# Nanobody variants modelled against phosphonoacetate hydrolase

Target, phosphonoacetate hydrolase (possibly a single domain): MSTAPACPQCSLDNTYADGALWICADCGFEWSAAEAPANAVVVRDSNGNVLDAGDTVTVIKDLKVKGSSIPLKQGTVIRNIRLVEDDAEHIEGNSDKIKGLVLKTCFLRKA

Starting nanobody (numbered sequentially, as is the target): DVQLVESGGGLVQPGGSLRLSCAASESLASLSNLAWYRQGPGEQRELVAVIDDEETEFYADSVKGRFTISRDNAKNMVYLLMSNLRPEDTAVYYCNRNSRPPWGQGTQVTVSS

Here is the predicted structure of the unmutated complex.
Amino acid sequence: MSTAPACPQCSLDNTYADGALWICADCGFEWSAAEAPANAVVVRDSNGNVLDAGDTVTVIKDLKVKGSSIPLKQGTVIRNIRLVEDDAEHIEGNSDKIKGLVLKTCFLRKA
Amino acid sequence: DVQLVESGGGLVQPGGSLRLSCAASESLASLSNLAWYRQGPGEQRELVAVIDDEETEFYADSVKGRFTISRDNAKNMVYLLMSNLRPEDTAVYYCNRNSRPPWGQGTQVTVSS
């Protein structure tokens, strides 16, 4: 069931769209309607757990990383992942040592 | 959506071997990965092994050294060779991509004397 988004300033849900903007009727805060999520593809880790942007995952085996002499070791934690639009098989993120990783979710486990 | 059909299960004695097969409805070359899962009586489905399109393999600790996953792109098949089977390997085995519904019927493996 589709509902109006909560106001990011006051957290109340008395909000409405006005052109390209959402407006909170309670506090008057305005924000862009174009920022609504559009990703309908469900992304799952190796065990079937649903992954969302901002989640933390752990690498379940040593992985080679293209363009890096440093392998991504089993047990490495990747925080604040990003989803890839219309791609159920990859996520993006950074480790402590390697930035800009694109990883197959079949080798990840949600922490 | 790709359809995956499991086969090759059966009744075996402890220490025995089986090879499970997973037939894909699409060319394996177009799939990024396939995996074997299993579910024992009253248990959650668990990941057993993964093979990706570059033949990178993963095995759960409980099967490492005893099971081998492989793929044959010419036949559109992924296999799970199970050796030195134990009673705790008794389960319905499924092949799937990233635990994505729908699941197939699976193939029963029973390890019992």
């Amino acid at each position: 069931m589709s509902t109006a988004p909560a106001c990011p300033q006051c957290s109340l849900d008395n909000t409405y769209a006005d052109g390209a903007l959402w407006i909170c009727a309670d506090c008057g805060f305005e924000w862009s309607a174009a920022e609504a999520p559009a990703n309908a593809v469900v992304v799952r880790d190796s065990n079937g757990n649903v992954l969302d942007a901002g989640d933390t995952v752990t690498v379940i085996k040593d992985l080679k990383v293209k363009g890096s002499s440093i392998p991504l070791k089993q047990g490495t934690v990747i925080r604040n992942i990003r989803l890839v639009e219309d791609d159920a098989e990859h996520i993006e993120g950074n480790s402590d040592k390697i930035k800009g990783l694109v990883l197959k979710t079949c080798f990840l486990r949600k922490a | 959506d790709v359809q995956l059909v499991e086969s090759g299960g059966g009744l075996v004695q402890p220490g025995g071997s089986l090879r499970l097969s997973c037939a894909a409805s699409e060319s394996l070359a177009s799939l990024s990965n396939l995996a074997w899962y299993r579910q024992g009586p009253g248990e959650q489905r668990e990941l057993v092994a993964v093979i990706d399109d570059e033949e990178t393999e993963f095995y759960a600790d409980s099967v490492k050294g005893r099971f081998t996953i492989s793929r044959d792109n010419a036949k559109n098949m992924v296999y799970l060779l199970m050796s030195n089977l134990r009673p705790e390997d008794t389960a319905v085995y499924y092949c799937n991509r990233n635990s994505r519904p729908p699941w197939g019927q699976g193939t029963q493996v029973t390890v019992s004397s």

All structures and effects described here were computed rather than measured, and remain plausible but unverified predictions.

## 1. V50I

In the binder's CDR2, Val50 lay against target Cys106 and Phe107. The edit was predicted to leave binding about the same. Ile50 kept both contacts, suggesting that this nonpolar patch accepted an extra methylene group without benefiting from it. The starting design remained the parent sequence.

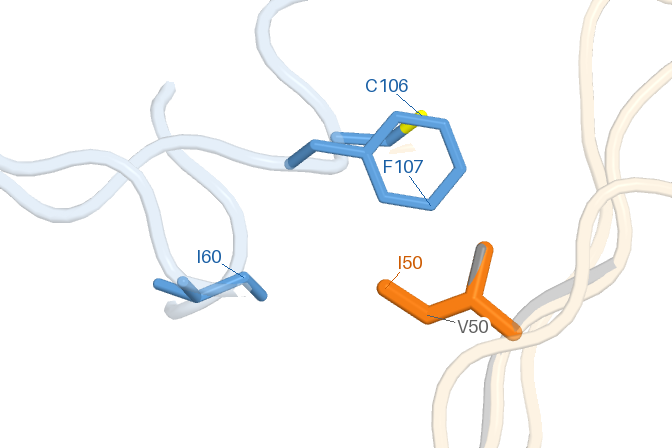
V50I near target Ile60, Cys106 and Phe107, with the old side chain gray, the new one orange and target residues blue. Throughout, dashed lines are the polar contacts of just the one model drawn; the description keeps to bonds found in a majority of the models.

## 2. D52N

Asp52 in CDR2 formed a salt bridge with target Lys104 and rested on Phe107. D52N was annotated as strongly reducing predicted affinity, and the candidate could not be placed reliably on the target. Asparagine has nearly the shape of aspartate but is neutral, so the charge pairing was probably what mattered. The edit was discarded.

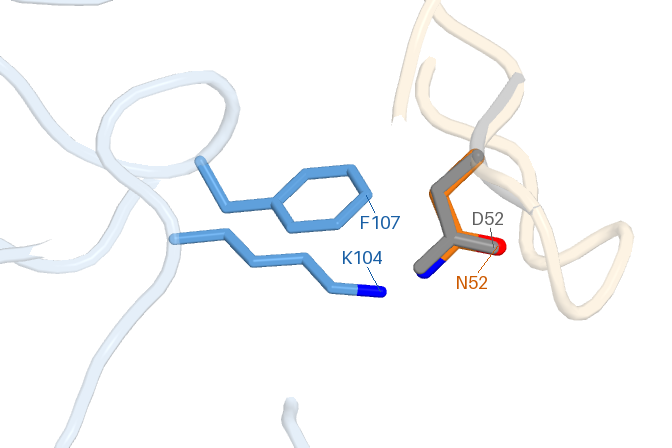
D52N beside target Lys104 and Phe107.

## 3. S99L

Ser99 in CDR3 donated a hydrogen bond to the backbone of target Gly48. With S99L, modelled target engagement fell relative to the parent sequence, and no dependable binding arrangement emerged. Leucine lacks the hydroxyl, and its branched side chain may have fitted poorly against this target loop. Serine was kept.

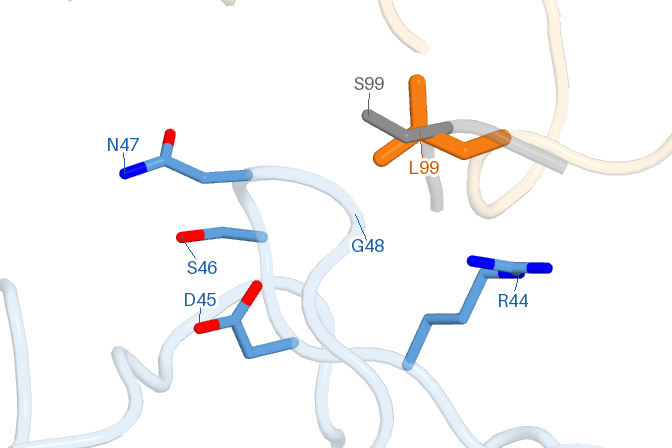
S99L beside the target loop from Arg44 to Gly48.

## 4. S99I and P101A

These CDR3 edits replaced Ser99, the partner of target Gly48, and Pro101, which grazed target Arg44. The prediction was weaker binding. Ile99 leaned on target Arg44 and Gly48, Ala101 made no lasting contact, and binder Arg100 reached target Ala88. Either branching at position 99 or loss of proline's rigidity could have been responsible. Neither edit was retained.

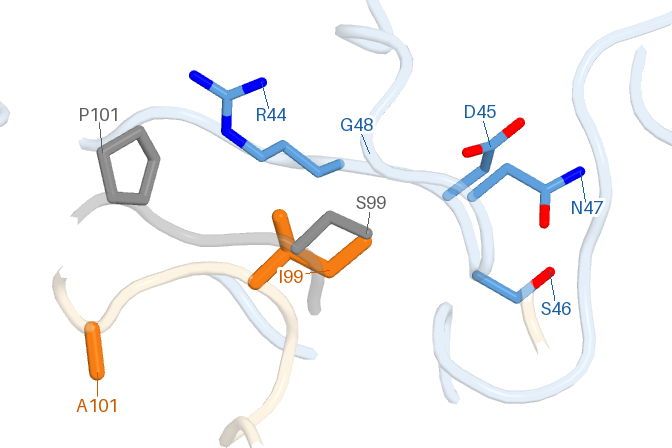
S99I and P101A with target residues Arg44 to Gly48.

## 5. S32V and S99M

Ser32 in CDR1 was hydrogen-bonded to target Glu89, as Ser99 was to the target Gly48 backbone. Together, the edits were annotated as enhancing predicted affinity.

Val32 settled against target Glu89 and Lys104, and Met99 against Asn47 and Gly48. New hydrogen bonds joined binder Asn33 to target Glu89, and binder Asn98 to the target Asp45 backbone. Valine may have covered the aliphatic stems of the charged residues, while flexible, unbranched methionine could follow the loop. Their contributions were not separable here. This candidate became the parent sequence.

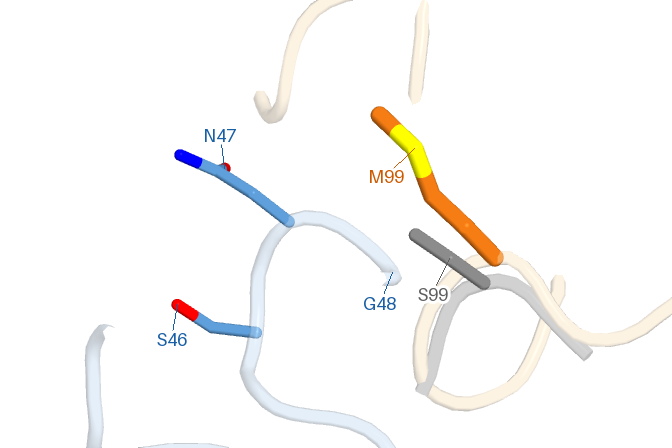
S99M beside target Ser46, Asn47 and Gly48.

## 6. D52I

Binder Asp52 now rested against target Lys104 and Phe107, with its salt bridge intact. Under D52I, computed engagement dropped far below that of the parent sequence, and the position on the target was uncertain. As with asparagine, the negative charge was gone, and added hydrophobic surface apparently could not replace it. The edit was discarded.

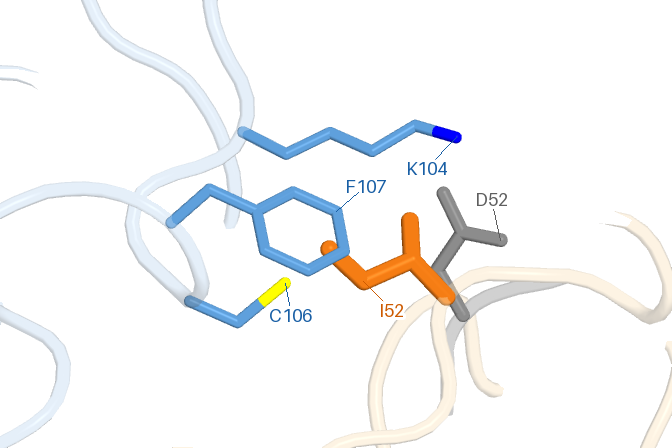
D52I near target Lys104, Cys106 and Phe107.

## 7. V50M and D52V

Binder Val50 covered target Cys106 and Phe107, while Asp52 paired with target Lys104. The candidate was predicted to bind much more weakly and yielded no reliable complex. Loss of the Asp52 charge was a sufficient likely cause, so little could be concluded about Met50. Both edits were dropped.

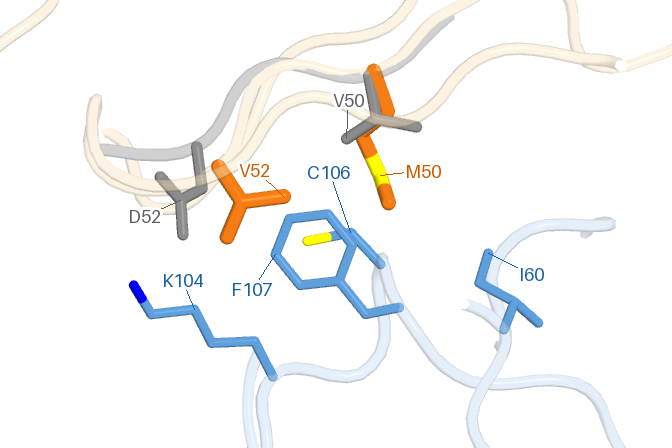
V50M and D52V near target Ile60, Lys104, Cys106 and Phe107.

## 8. D53Y and F58I

In CDR2, Asp53 also formed a salt bridge with target Lys104, and Phe58 lay across target Ile60, Lys61 and Phe107. The annotation for this pair was a large loss of predicted affinity, with no well-defined placement. A charge pairing and a broad aromatic face had been removed together, and either could have mattered. The parent sequence stood.

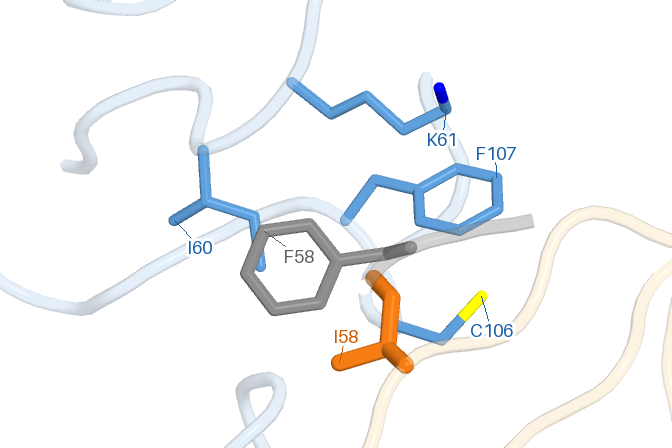
F58I near target Ile60, Lys61, Cys106 and Phe107.

## 9. L31I, V32S and F58Y

Binder Leu31 in CDR1 had no persistent target contact, Val32 touched target Glu89 and Lys104, and Phe58 covered target Ile60, Lys61 and Phe107. The combination lowered modelled engagement.

Ile31 stayed clear of the target, and Tyr58 kept the phenylalanine's contacts. Ser32 regained its hydrogen bond to target Glu89 but no longer lay against Lys104. Binder Asn33 and Asn98 lost their hydrogen bonds to target Glu89 and Asp45, respectively, although Asn98 gained contact with Cys106. This pointed to the serine reversion without isolating it. None of the edits was kept.

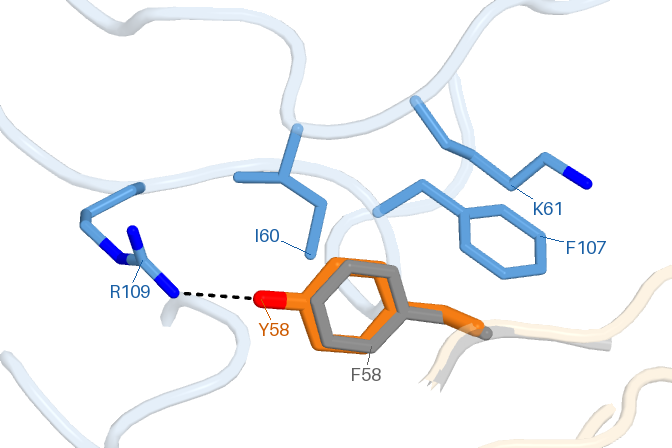
F58Y near target Ile60, Lys61, Phe107 and Arg109.

## 10. T56V, F58Y and R100K

Thr56 in CDR2 touched target Lys61 and Phe107, and Phe58 touched both of these and Ile60. Arg100 in CDR3 only brushed target Arg44. The prediction was stronger binding.

Each new residue kept its predecessor's partners, so the contacts did not explain the gain. Replacing the threonine hydroxyl with a methyl may have suited the target's Phe107 ring, but no edit could be credited individually. All three entered the parent sequence.

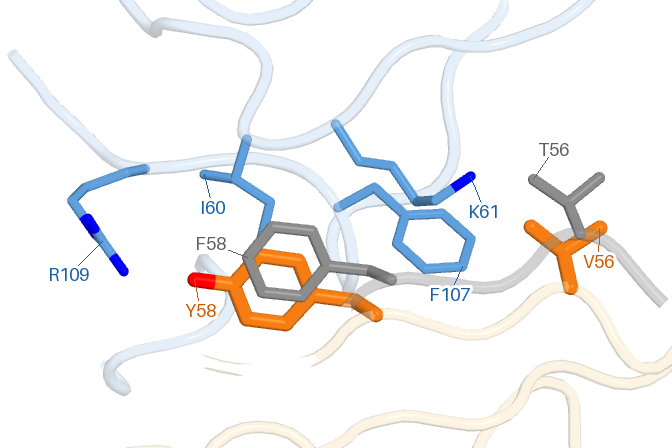
T56V and F58Y near target Ile60, Lys61, Phe107 and Arg109.

## 11. M99G

Binder Met99 lay along target Asn47 and Gly48. M99G was annotated as roughly neutral for predicted affinity. Gly99 only skimmed target Arg44, Asn47 and Gly48. Binder Asn98 gained a hydrogen bond to target Glu89 while losing those to Thr105 and the Arg44 and Asp45 backbones.

The methionine side chain thus seemed dispensable, which suggested that Val32 had supplied much of the gain in candidate 5. Met99 was nonetheless retained.

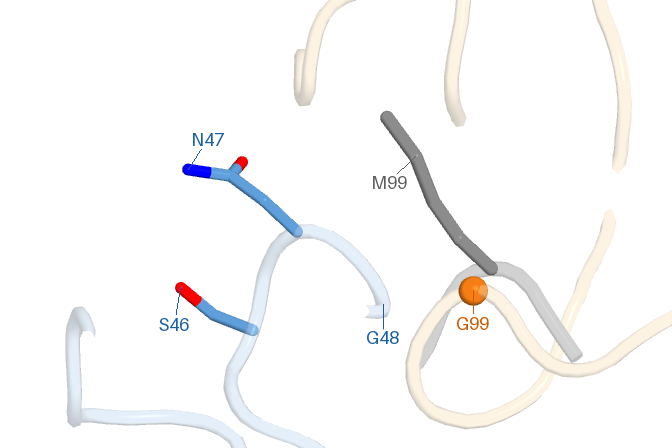
M99G beside target Ser46, Asn47 and Gly48.

## 12. N33G

Asn33 in CDR1 was hydrogen-bonded to target Glu89 and touched Cys106. With N33G, computed engagement improved on the parent sequence. Gly33 made only glancing contact with either residue, but the binder's Val32 backbone now bonded to target Glu89, and Asn98 pressed against target Arg44 and Asp45. Removing the side chain may have let the neighbouring residues sit closer. The edit was carried forward.

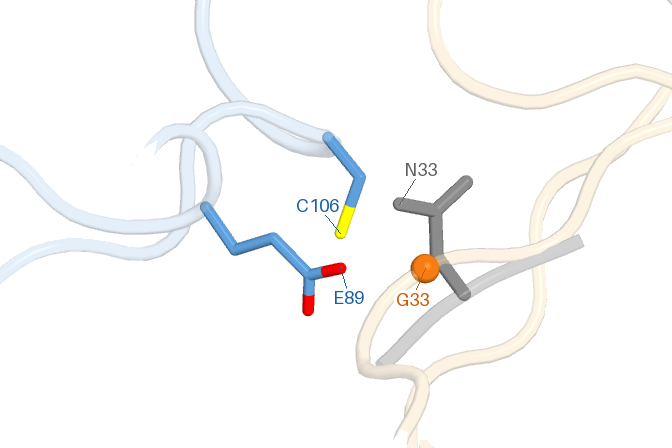
N33G near target Glu89 and Cys106.

## 13. V50E

Binder Val50 still rested on target Cys106 and Phe107. V50E was predicted to weaken binding sharply. Glu50 touched the same residues, but probably paid to shed water from its carboxylate against a nonpolar surface. This agreed with the earlier tolerance of isoleucine. Valine was kept.

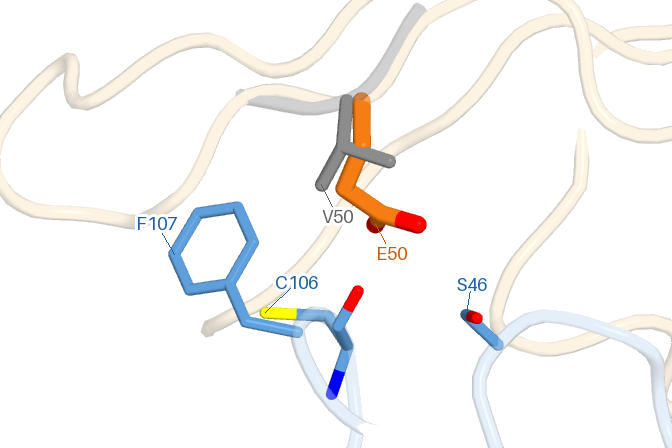
V50E near target Ser46, Cys106 and Phe107.

## 14. L31I

Binder Leu31 by now grazed target Glu89. L31I alone was annotated as having little effect on predicted affinity. Ile31 made the same marginal contact, as expected of a conservative exchange at the rim, making it a less likely cause of the loss in candidate 9. The parent sequence was unchanged.

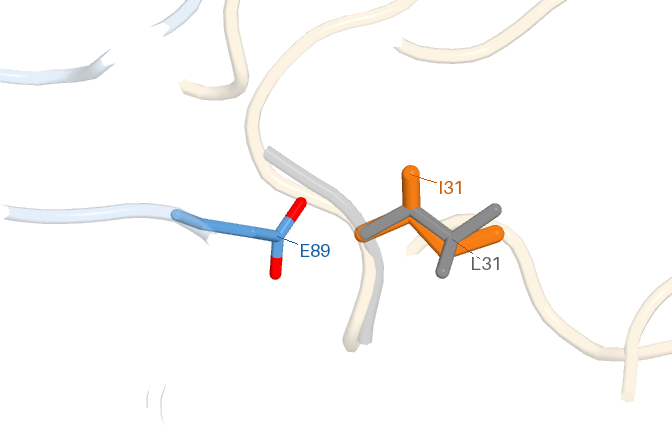
L31I near target Glu89.

## 15. K100E and P101K

Lys100 and Pro101 in CDR3 each brushed target Arg44. With both replaced, modelled engagement was comparable to that of the parent sequence. Glu100 remained in light contact with the arginine without forming a salt bridge, and Lys101 had no stable partner. These positions were probably too peripheral for charge to matter much. Neither edit was adopted.

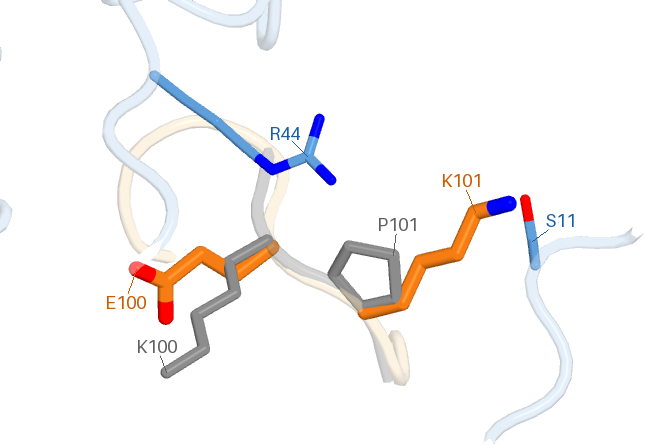
K100E and P101K with target Ser11 and Arg44.

## 16. V32K

Binder Val32 lay against target Glu89 and Lys104, with its backbone hydrogen-bonded to Glu89. The prediction for V32K was much weaker binding.

Lys32 kept the backbone bond and touched target Glu89 and His90, but left Lys104 and formed no salt bridge. Binder Glu57 gained a backbone hydrogen bond to target Lys61. Like serine, lysine gave up the compact contact with target Lys104, and its positive charge may also have repelled that residue. The edit was discarded.

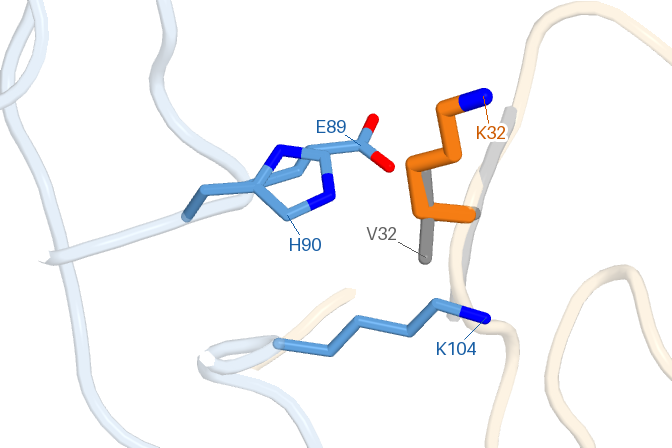
V32K near target Glu89, His90 and Lys104.

## 17. L34V

Leu34 in CDR1 had no sustained contact with the target. L34V was annotated as enhancing predicted affinity. Val34 also stayed out of contact, and the binder's Val32 backbone lost its hydrogen bond to target Glu89. The contacts offered no explanation, although altered packing within the nanobody could have repositioned CDR1. The edit was retained.

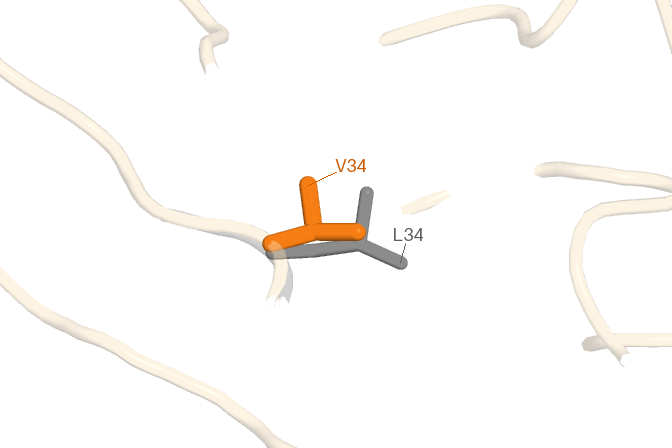
L34V, with no target residue close enough to be drawn.

## Final design and target preferences

Candidate 17 was the best overall, carrying S32V, N33G, L34V, T56V, F58Y, S99M and R100K. It was predicted to bind far better than the starting design, with a confidently modelled interface.

Final sequence: DVQLVESGGGLVQPGGSLRLSCAASESLASLVGVAWYRQGPGEQRELVAVIDDEEVEYYADSVKGRFTISRDNAKNMVYLLMSNLRPEDTAVYYCNRNMKPPWGQGTQVTVSS

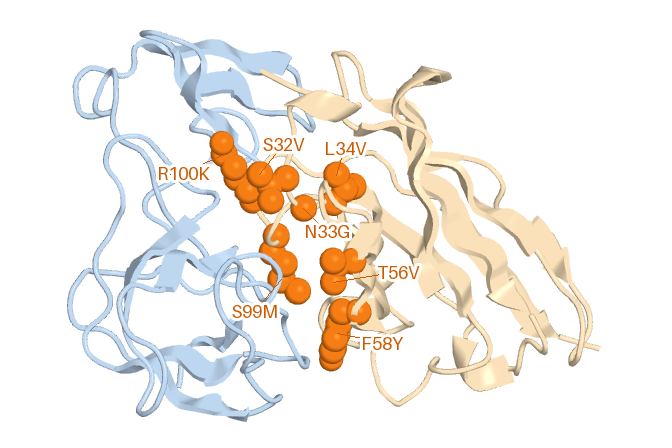
The final complex, with the target pale blue, the binder pale orange and side chains that differ from the start shown as orange spheres.

The predictions favored acidic side chains around target Lys104, supplied by binder Asp52, Asp53 and Glu54, with the clearest evidence for Asp52. Against target Cys106 and Phe107, they favored valine or isoleucine at binder position 50. Binder Val56 and an aromatic residue at 58 covered the adjoining Ile60, Lys61 and Phe107 surface, although neither was tested alone. In CDR1, the preference was for compact, nonpolar Val32 against target Glu89 and Lys104, followed by Gly33 and Val34.

Other final contacts were never varied. Binder Arg97 paired with target Glu89, Asn98 bonded to target Thr105 and the Arg44 backbone, and framework Tyr37 bonded to the target Ser46 backbone. Binder Pro102 and Trp103 met target Tyr16 and Asn14, respectively.

Binder positions 31, 100 and 101 appeared tolerant, and 99 accepted methionine or glycine. The predictions argued against removing the charge at 52, placing an acid at 50 or lysine at 32 and, less firmly, using serine at 32 or a branched side chain at 99.